Nanobody edits against a DUF6968 domain-containing protein

Target, a DUF6968 domain-containing protein or one domain of it: MLRIPRDDALDVIASTVLEVDGEPRIQIQLGRPRLAPDPSCWFCPYEIVDTSKARRSYAYGEDAMQALVLTLYKISVEIETCEYNEQGRLSWLGDFKDFGFPSIPIRPAL

Starting nanobody (VHH): ELQLVESGGGLVQAGGSLTVSCAASGFDIFMYLMGWSRQAPGKERELVANISYQGKTRYEDTVKGRFTISRDNAKNTLYLQMNSLKPEDTAMYYCARFTGREPSNSYWGQGTQVTVSG

Computed backbone of the complex, before any changes:
Amino acid sequence: MLRIPRDDALDVIASTVLEVDGEPRIQIQLGRPRLAPDPSCWFCPYEIVDTSKARRSYAYGEDAMQALVLTLYKISVEIETCEYNEQGRLSWLGDFKDFGFPSIPIRPAL
Amino acid sequence: ELQLVESGGGLVQAGGSLTVSCAASGFDIFMYLMGWSRQAPGKERELVANISYQGKTRYEDTVKGRFTISRDNAKNTLYLQMNSLKPEDTAMYYCARFTGREPSNSYWGQGTQVTVSG
């Protein structure tokens, strides 16, 4: 039986670094989408490293693509709602508003 | 001690060009988010341009295409080349090491005055 969501299974396919106080500090590592132990379900793991602290999480999807997309949105929500961003200290390559992750696609009328 | 010293300001006619400089000491500008803000009389300080530790540049919309930020790591000096200057560009120009979105979160120089007549 395939047990994809093991705690240590992260096959990094992309990464980025965010600045805190203008200095590179937060590393975000995106792992390859994999089939979960229930084969009707995919997951896409990621890890957020802040100095010496690391937090691993994931999102599930119906296939690899959906799991990847949902994980990117989950990362976006986490960084936009984090304390560093609430304090105005978070940036991505000097951008304090756009951190390089997708925004929520549903919007009020323009 | 961390110091930022701006220079190169002055009076220039509309349509003209000017380069302002910022000599930094106490730290290596190559390793930090550096940039320029400006403050006109009676207005709040606003971001003009920044350059990230990786060399990515960003500009405020009203100066995009006219201003160029650059740095010389050997001289530890930050530059702002300003072309096609307009009267509304008149302001005190401040060099900064940015630590946040708000001006109060950053290290600032004393500024250099740029005045555009015409």

The site spans two stretches of the target: the acidic Val17 to Pro24, and Asn85 to Phe96, where a helix leads into a loop offering backbone groups and hydrophobic side chains. The binder meets them with its loops CDR1, CDR2 and CDR3. Numbering is sequential along each chain.

All structures, and all verdicts on whether an edit strengthens, weakens or maintains binding, come from computation rather than measurement. Each round edits the best binder so far, called the reference, and is compared with it.

Round 1. What does Tyr53Trp do in CDR2? Result: Predicted binding is about the same, and the starting design remains the reference. Tyr53 rests against the target's Glu19 and Pro24. The larger tryptophan keeps those contacts, reaches target Val17 and hydrogen bonds to Glu19, but these additions bring no clear advantage.

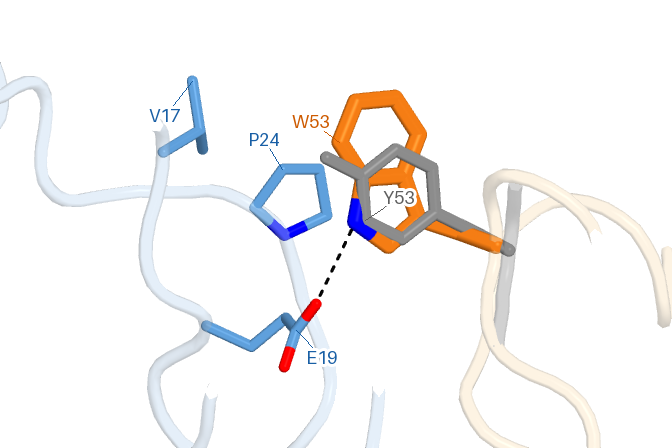
Tyr53Trp, with the old side chain in gray, the new one in orange, and target Val17, Glu19 and Pro24 in blue. Only one of the repeated predictions is pictured each time, with dashes for its possible hydrogen bonds; a bond that most other predictions lack is treated as absent in the text.

Round 2. How does Gly100Lys + Arg101His fare in CDR3? Result: It is a poorer predicted binder and is set aside. Gly100 only grazes target Gly88, Arg89 and Phe96, while Arg101 hydrogen bonds to target Asn85 and Gly88 and lies against Gly88 and Phe96. The variant cannot be placed reliably. Lysine may crowd the loop, or histidine may fall short of Asn85, but the effects cannot be separated.

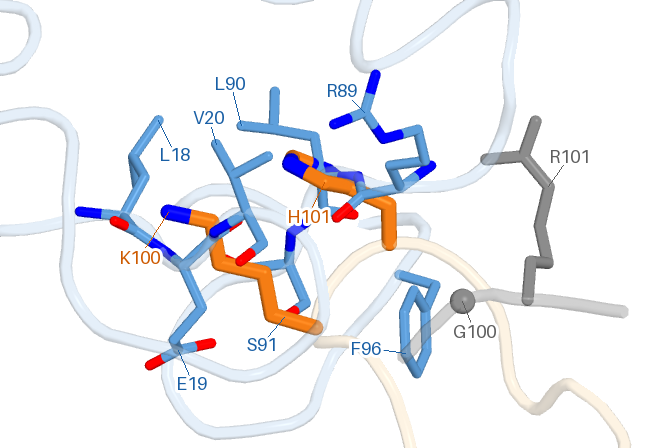
Gly100Lys + Arg101His laid onto the reference pose, with target Glu19, Arg89, Ser91 and Phe96.

Round 3. Does Thr99Leu in CDR3 make a difference? Result: The prediction is essentially unchanged, so threonine stays. Both side chains sit against target Asp21. Since a hydrocarbon can stand in for threonine, the hydroxyl is probably dispensable.

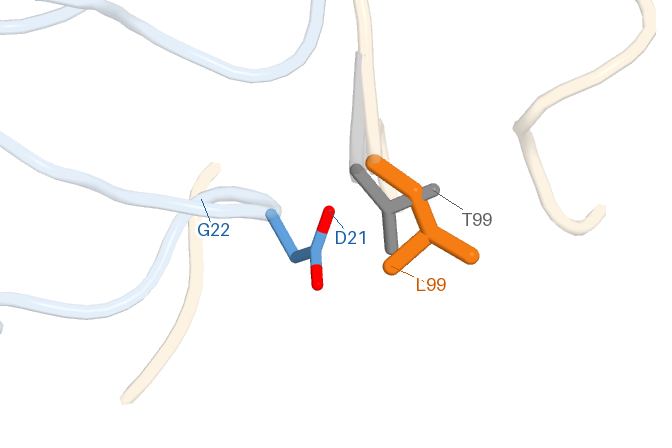
Thr99Leu beside target Asp21 and Gly22.

Round 4. What follows from Asn50Leu in CDR2? Result: A predicted loss follows, and asparagine is retained. Asn50 hydrogen bonds to the backbone of target Gly94. Leucine is similar in size but has no polar group to make that bond. This is a plausible cause, although the variant's position on the target is uncertain.

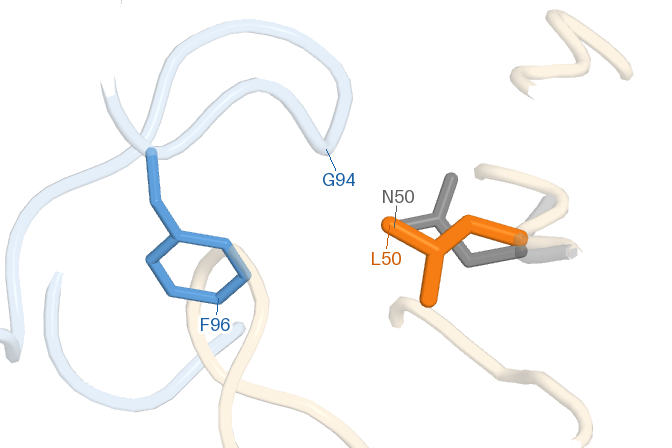
Asn50Leu overlaid on the reference pose, near target Gly94 and Phe96.

Round 5. What happens with Tyr32Ala in CDR1? Result: The variant is a better predicted binder and becomes the reference. Tyr32 leans on target Glu23, whereas alanine only brushes Gly22 and Glu23. Meanwhile, the binder's neighboring Met31 gains a contact with target Pro24. Removing the bulky ring may let CDR1 settle more comfortably against this stretch.

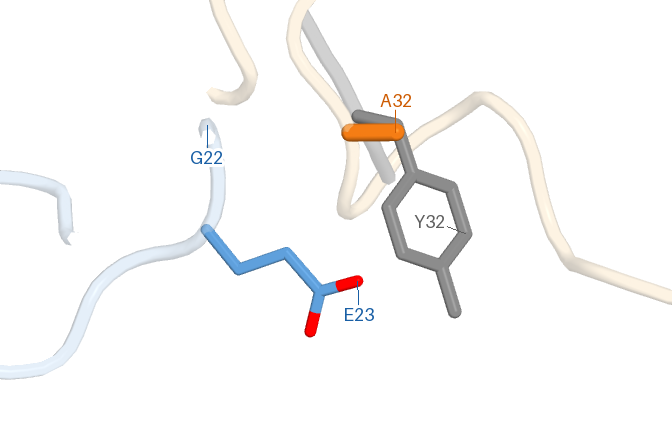
Tyr32Ala with target Gly22 and Glu23.

Round 6. How does the design respond to Arg58Glu in CDR2? Result: The predicted loss is large, and arginine stays. Arg58 lies against target Asp95, forms a salt bridge with it and hydrogen bonds to the backbone of target Leu93. No dependable arrangement emerges for the variant. Reversing the charge would remove the salt bridge and probably set two repelling carboxylates side by side.

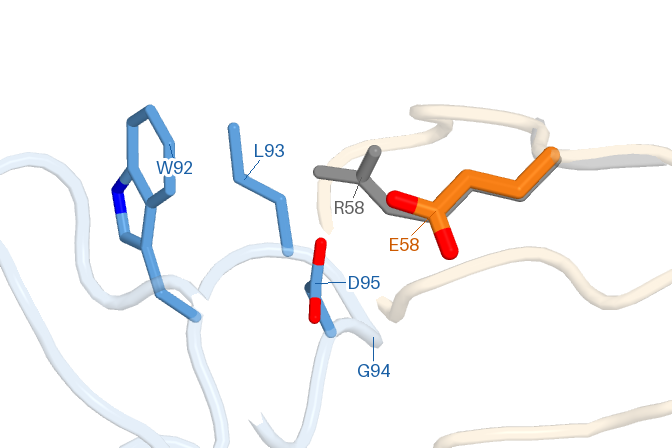
Arg58Glu laid onto the reference pose, with target Trp92, Leu93, Gly94 and Asp95.

Round 7. What is the effect of Tyr53Lys in CDR2? Result: It gives a far poorer predicted binder and is dropped. Tyr53 contacts target Glu19 and Pro24, while the lysine variant has no convincing fit. A positive charge might seem suited to Glu19, but a flexible chain apparently cannot replace the broad, flat surface of a ring.

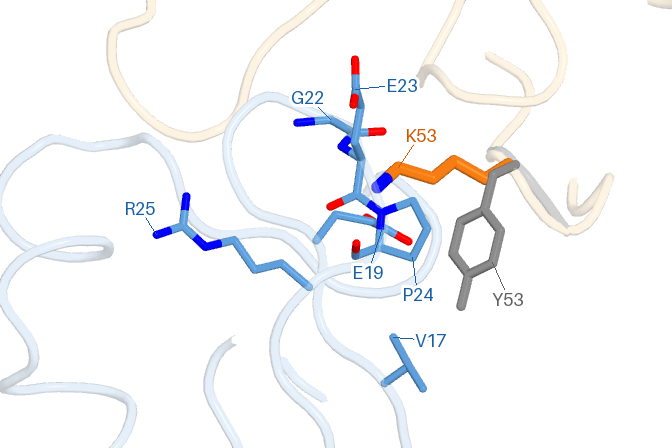
Tyr53Lys overlaid on the reference pose, among target Val17, Glu19, Glu23 and Pro24.

Round 8. How does Tyr53Phe compare at the same position? Result: It brings a predicted loss, so tyrosine remains. Phenylalanine still meets target Glu19 and Pro24, and the contacts alone do not explain the decline. The missing hydroxyl suggests that a polar ring edge is useful beside the charged Glu19.

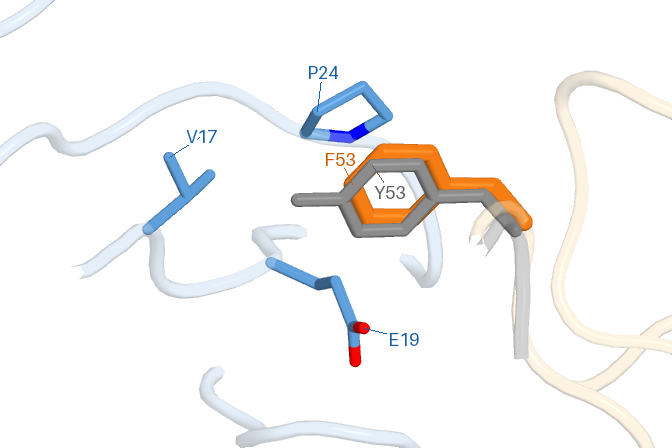
Tyr53Phe with target Val17, Glu19 and Pro24.

Round 9. What comes of Leu33Asn + Phe98Tyr, in CDR1 and CDR3? Result: The pair causes a large predicted loss and is discarded. Leu33 bridges both target stretches, touching Gly22, Gly94 and Phe96, and its backbone hydrogen bonds to that of Gly22. Phe98 only skims target Asp21 and Gly22. The variant cannot be positioned with confidence. Losing the hydrophobic leucine is the likelier cause, though neither edit is tested alone.

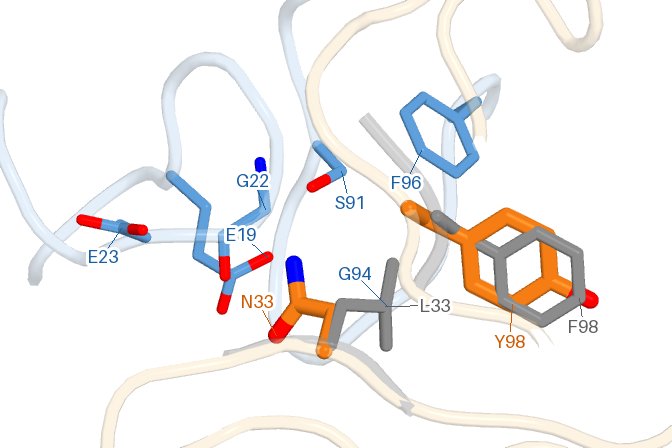
Leu33Asn + Phe98Tyr laid onto the reference pose, with target Gly22, Glu23, Gly94 and Phe96.

Round 10. What does Thr99Arg do in CDR3? Result: Predicted binding holds about level, and the reference keeps threonine. Arginine preserves the contact with target Asp21 and adds a salt bridge to it. The cost of ordering a long side chain and stripping water from the charges may cancel that attraction.

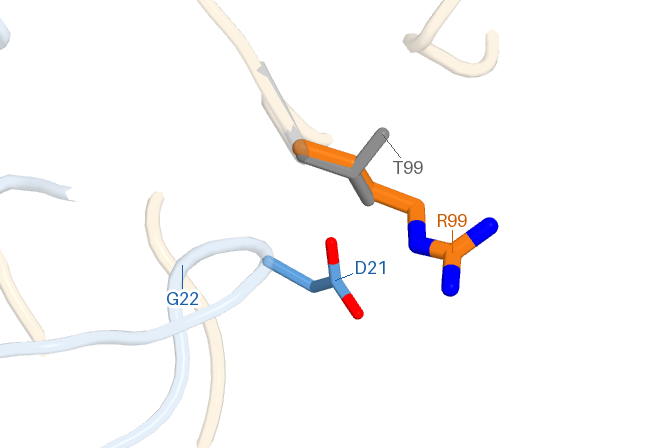
Thr99Arg next to target Asp21 and Gly22.

Round 11. Does Asn105Gln in CDR3 make a difference? Result: It yields a predicted gain and is carried forward. Asn105 scarcely reaches target Gln87, whereas glutamine hydrogen bonds to that residue's backbone. The extra methylene probably brings the same amide chemistry within bonding distance of the end of the helix.

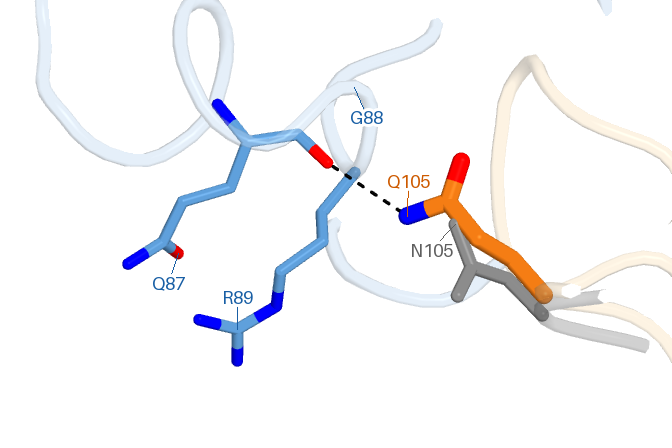
Asn105Gln with target Gln87, Gly88 and Arg89.

Round 12. How does Gln54Leu + Thr99Lys fare, in CDR2 and CDR3? Result: This is a better predicted binder, and both edits enter the reference. The partners are unchanged: position 54 rests on target Leu93, and position 99 on target Asp21. Leucine may be a closer hydrophobic match for Leu93, and lysine may complement the acidic stretch, although no salt bridge is modelled. Neither edit can be credited alone.

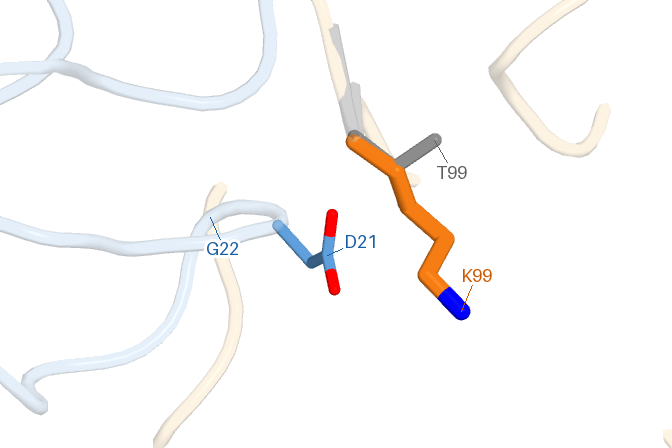
Thr99Lys beside target Asp21 and Gly22.

Round 13. What does Tyr53Trp do in the updated reference? Result: Again there is no clear predicted gain or loss, and tyrosine stays. Tryptophan keeps the contacts with target Glu19 and Pro24, adding Val17 and a hydrogen bond to Glu19. These two aromatic side chains, each bearing a polar group, appear interchangeable here.

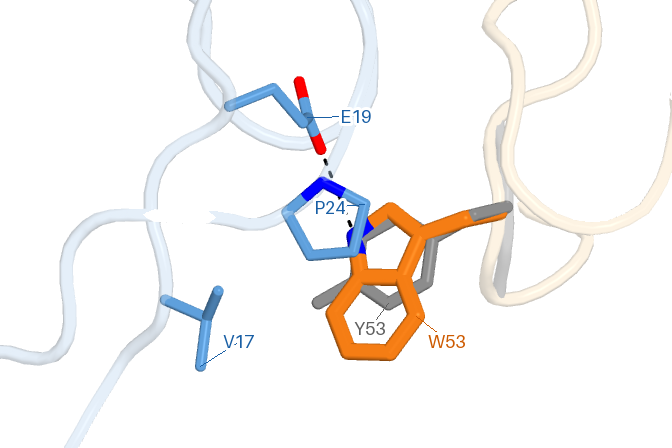
Tyr53Trp with target Val17, Glu19 and Pro24.

Round 14. What follows from Asn50His + Gly100Ile, in CDR2 and CDR3? Result: The variant is a far poorer predicted binder and is not kept. In the reference, Asn50 bonds to the backbone of target Gly94, and Gly100 lightly touches target Gly88, Arg89 and Phe96. The variant's placement is unresolved. Histidine may disturb the hydrogen bond, while isoleucine may crowd the target or restrict the loop. Either or both could be responsible.

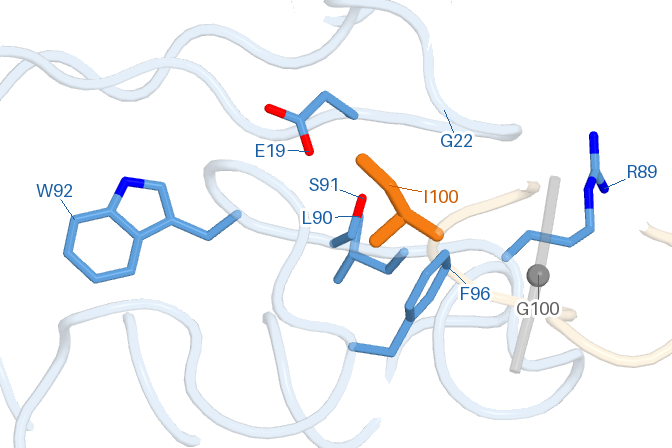
Gly100Ile overlaid on the reference pose, near target Arg89, Leu90, Ser91 and Phe96.

Round 15. How does the design respond to Tyr53Met in CDR2? Result: It suffers a large predicted loss, leaving the reference as it is. Tyrosine lies against target Glu19 and Pro24, but the methionine variant gives no trustworthy contacts. Methionine is hydrophobic and flexible, so hydrophobicity without a ring seems insufficient.

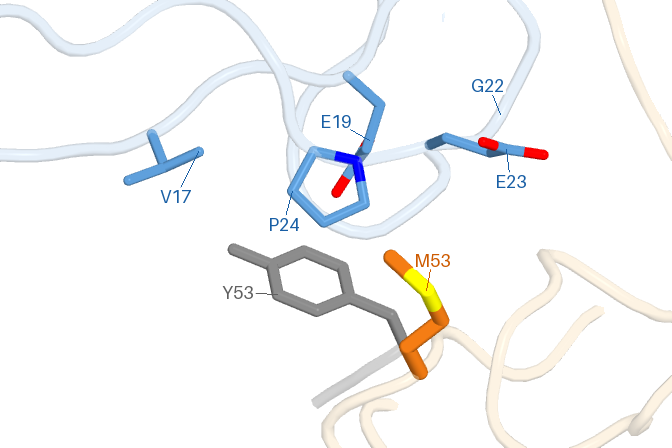
Tyr53Met among target Val17, Glu19, Gly22, Glu23 and Pro24.

Round 16. What does Tyr53Lys do in the present reference? Result: Once more it makes a far poorer predicted binder and is rejected. The ring that meets target Glu19 and Pro24 is gone, and the complex cannot be modelled reliably. The edits adopted at binder positions 54, 99 and 105 evidently do not compensate.

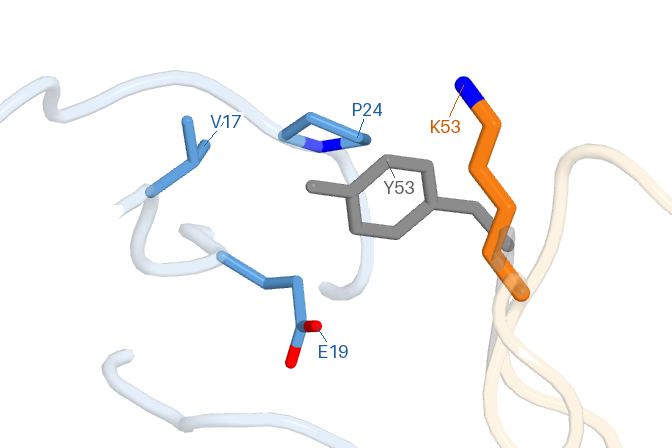
Tyr53Lys with target Val17, Glu19 and Pro24.

Round 17. What is the effect of Lys99Val in CDR3? Result: There is a large predicted loss, so lysine is retained. Both residues touch target Asp21, and the contacts leave the drop unexplained. Lost charge is at most a partial answer, since neutral threonine and leucine do about as well as arginine in earlier rounds. Nor is branching near the backbone a sufficient reason, because threonine shares it.

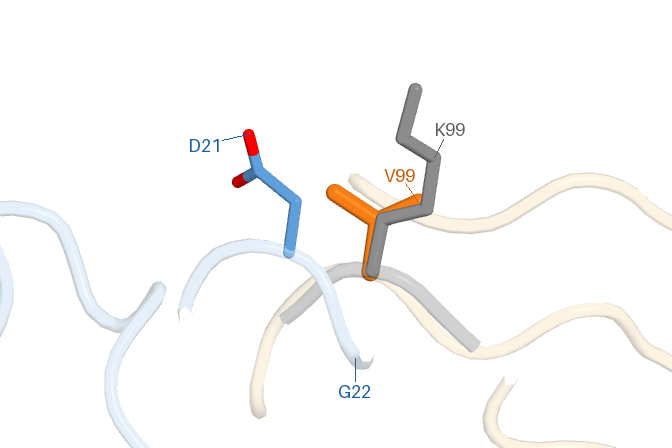
Lys99Val next to target Asp21 and Gly22.

Round 18. What happens with Arg101Leu in CDR3? Result: The variant is a poorer predicted binder, and arginine stays. Leucine preserves the backbone hydrogen bond with target Gly88 and the packing against Gly88 and Phe96. It loses arginine's hydrogen bonds to the side chain and backbone of target Asn85, which suggests that the polar tip contributes something packing cannot supply.

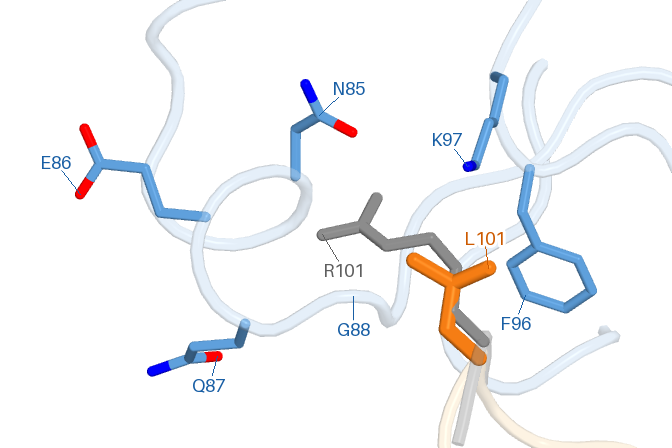
Arg101Leu with target Asn85, Gln87, Gly88 and Phe96.

The best design overall carries Tyr32Ala + Gln54Leu + Thr99Lys + Asn105Gln. It is a far better predicted binder than the start, and its interface is modelled with moderate confidence.

Final sequence: ELQLVESGGGLVQAGGSLTVSCAASGFDIFMALMGWSRQAPGKERELVANISYLGKTRYEDTVKGRFTISRDNAKNTLYLQMNSLKPEDTAMYYCARFKGREPSQSYWGQGTQVTVSG

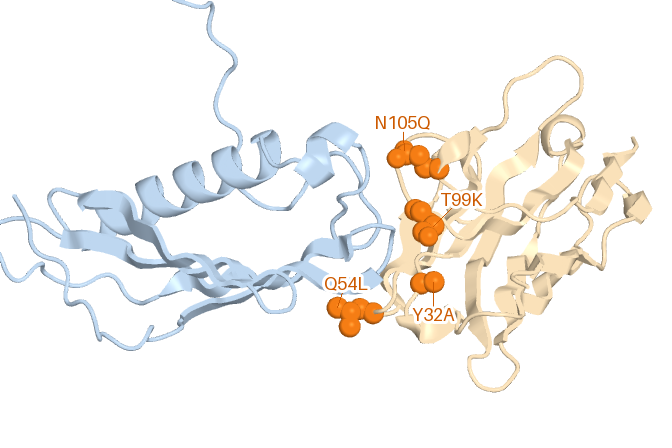
The whole final complex, with the target in pale blue, the binder in pale orange and the side chains that differ from the start as orange spheres.

Along the target's acidic stretch, the predictions favor an aromatic ring with a polar group, tyrosine or tryptophan, at binder position 53 against Glu19 and Pro24. They prefer small alanine to tyrosine at 32, with binder Met31 reaching Pro24. Position 99, facing target Asp21, accepts several side chains and holds lysine in the best design. Binder Arg97 forms a salt bridge with target Glu23, though no edit tests it.

Along the other stretch, the predictions favor binder side chains with well-placed polar groups: Asn50 for the target's Gly94 backbone, Arg58 for its Asp95, Arg101 for its Asn85 and Gln105 for its Gln87 backbone. Paired edits, which are less conclusive, also support hydrophobic Leu33 between the stretches, Leu54 against target Leu93 and a compact glycine at 100.

The binder changes to avoid, by these predictions, are losing the ring or its polar group at 53, a negative charge at 58, valine at 99, and leucine in place of the hydrogen-bonding side chains at 50 and 101.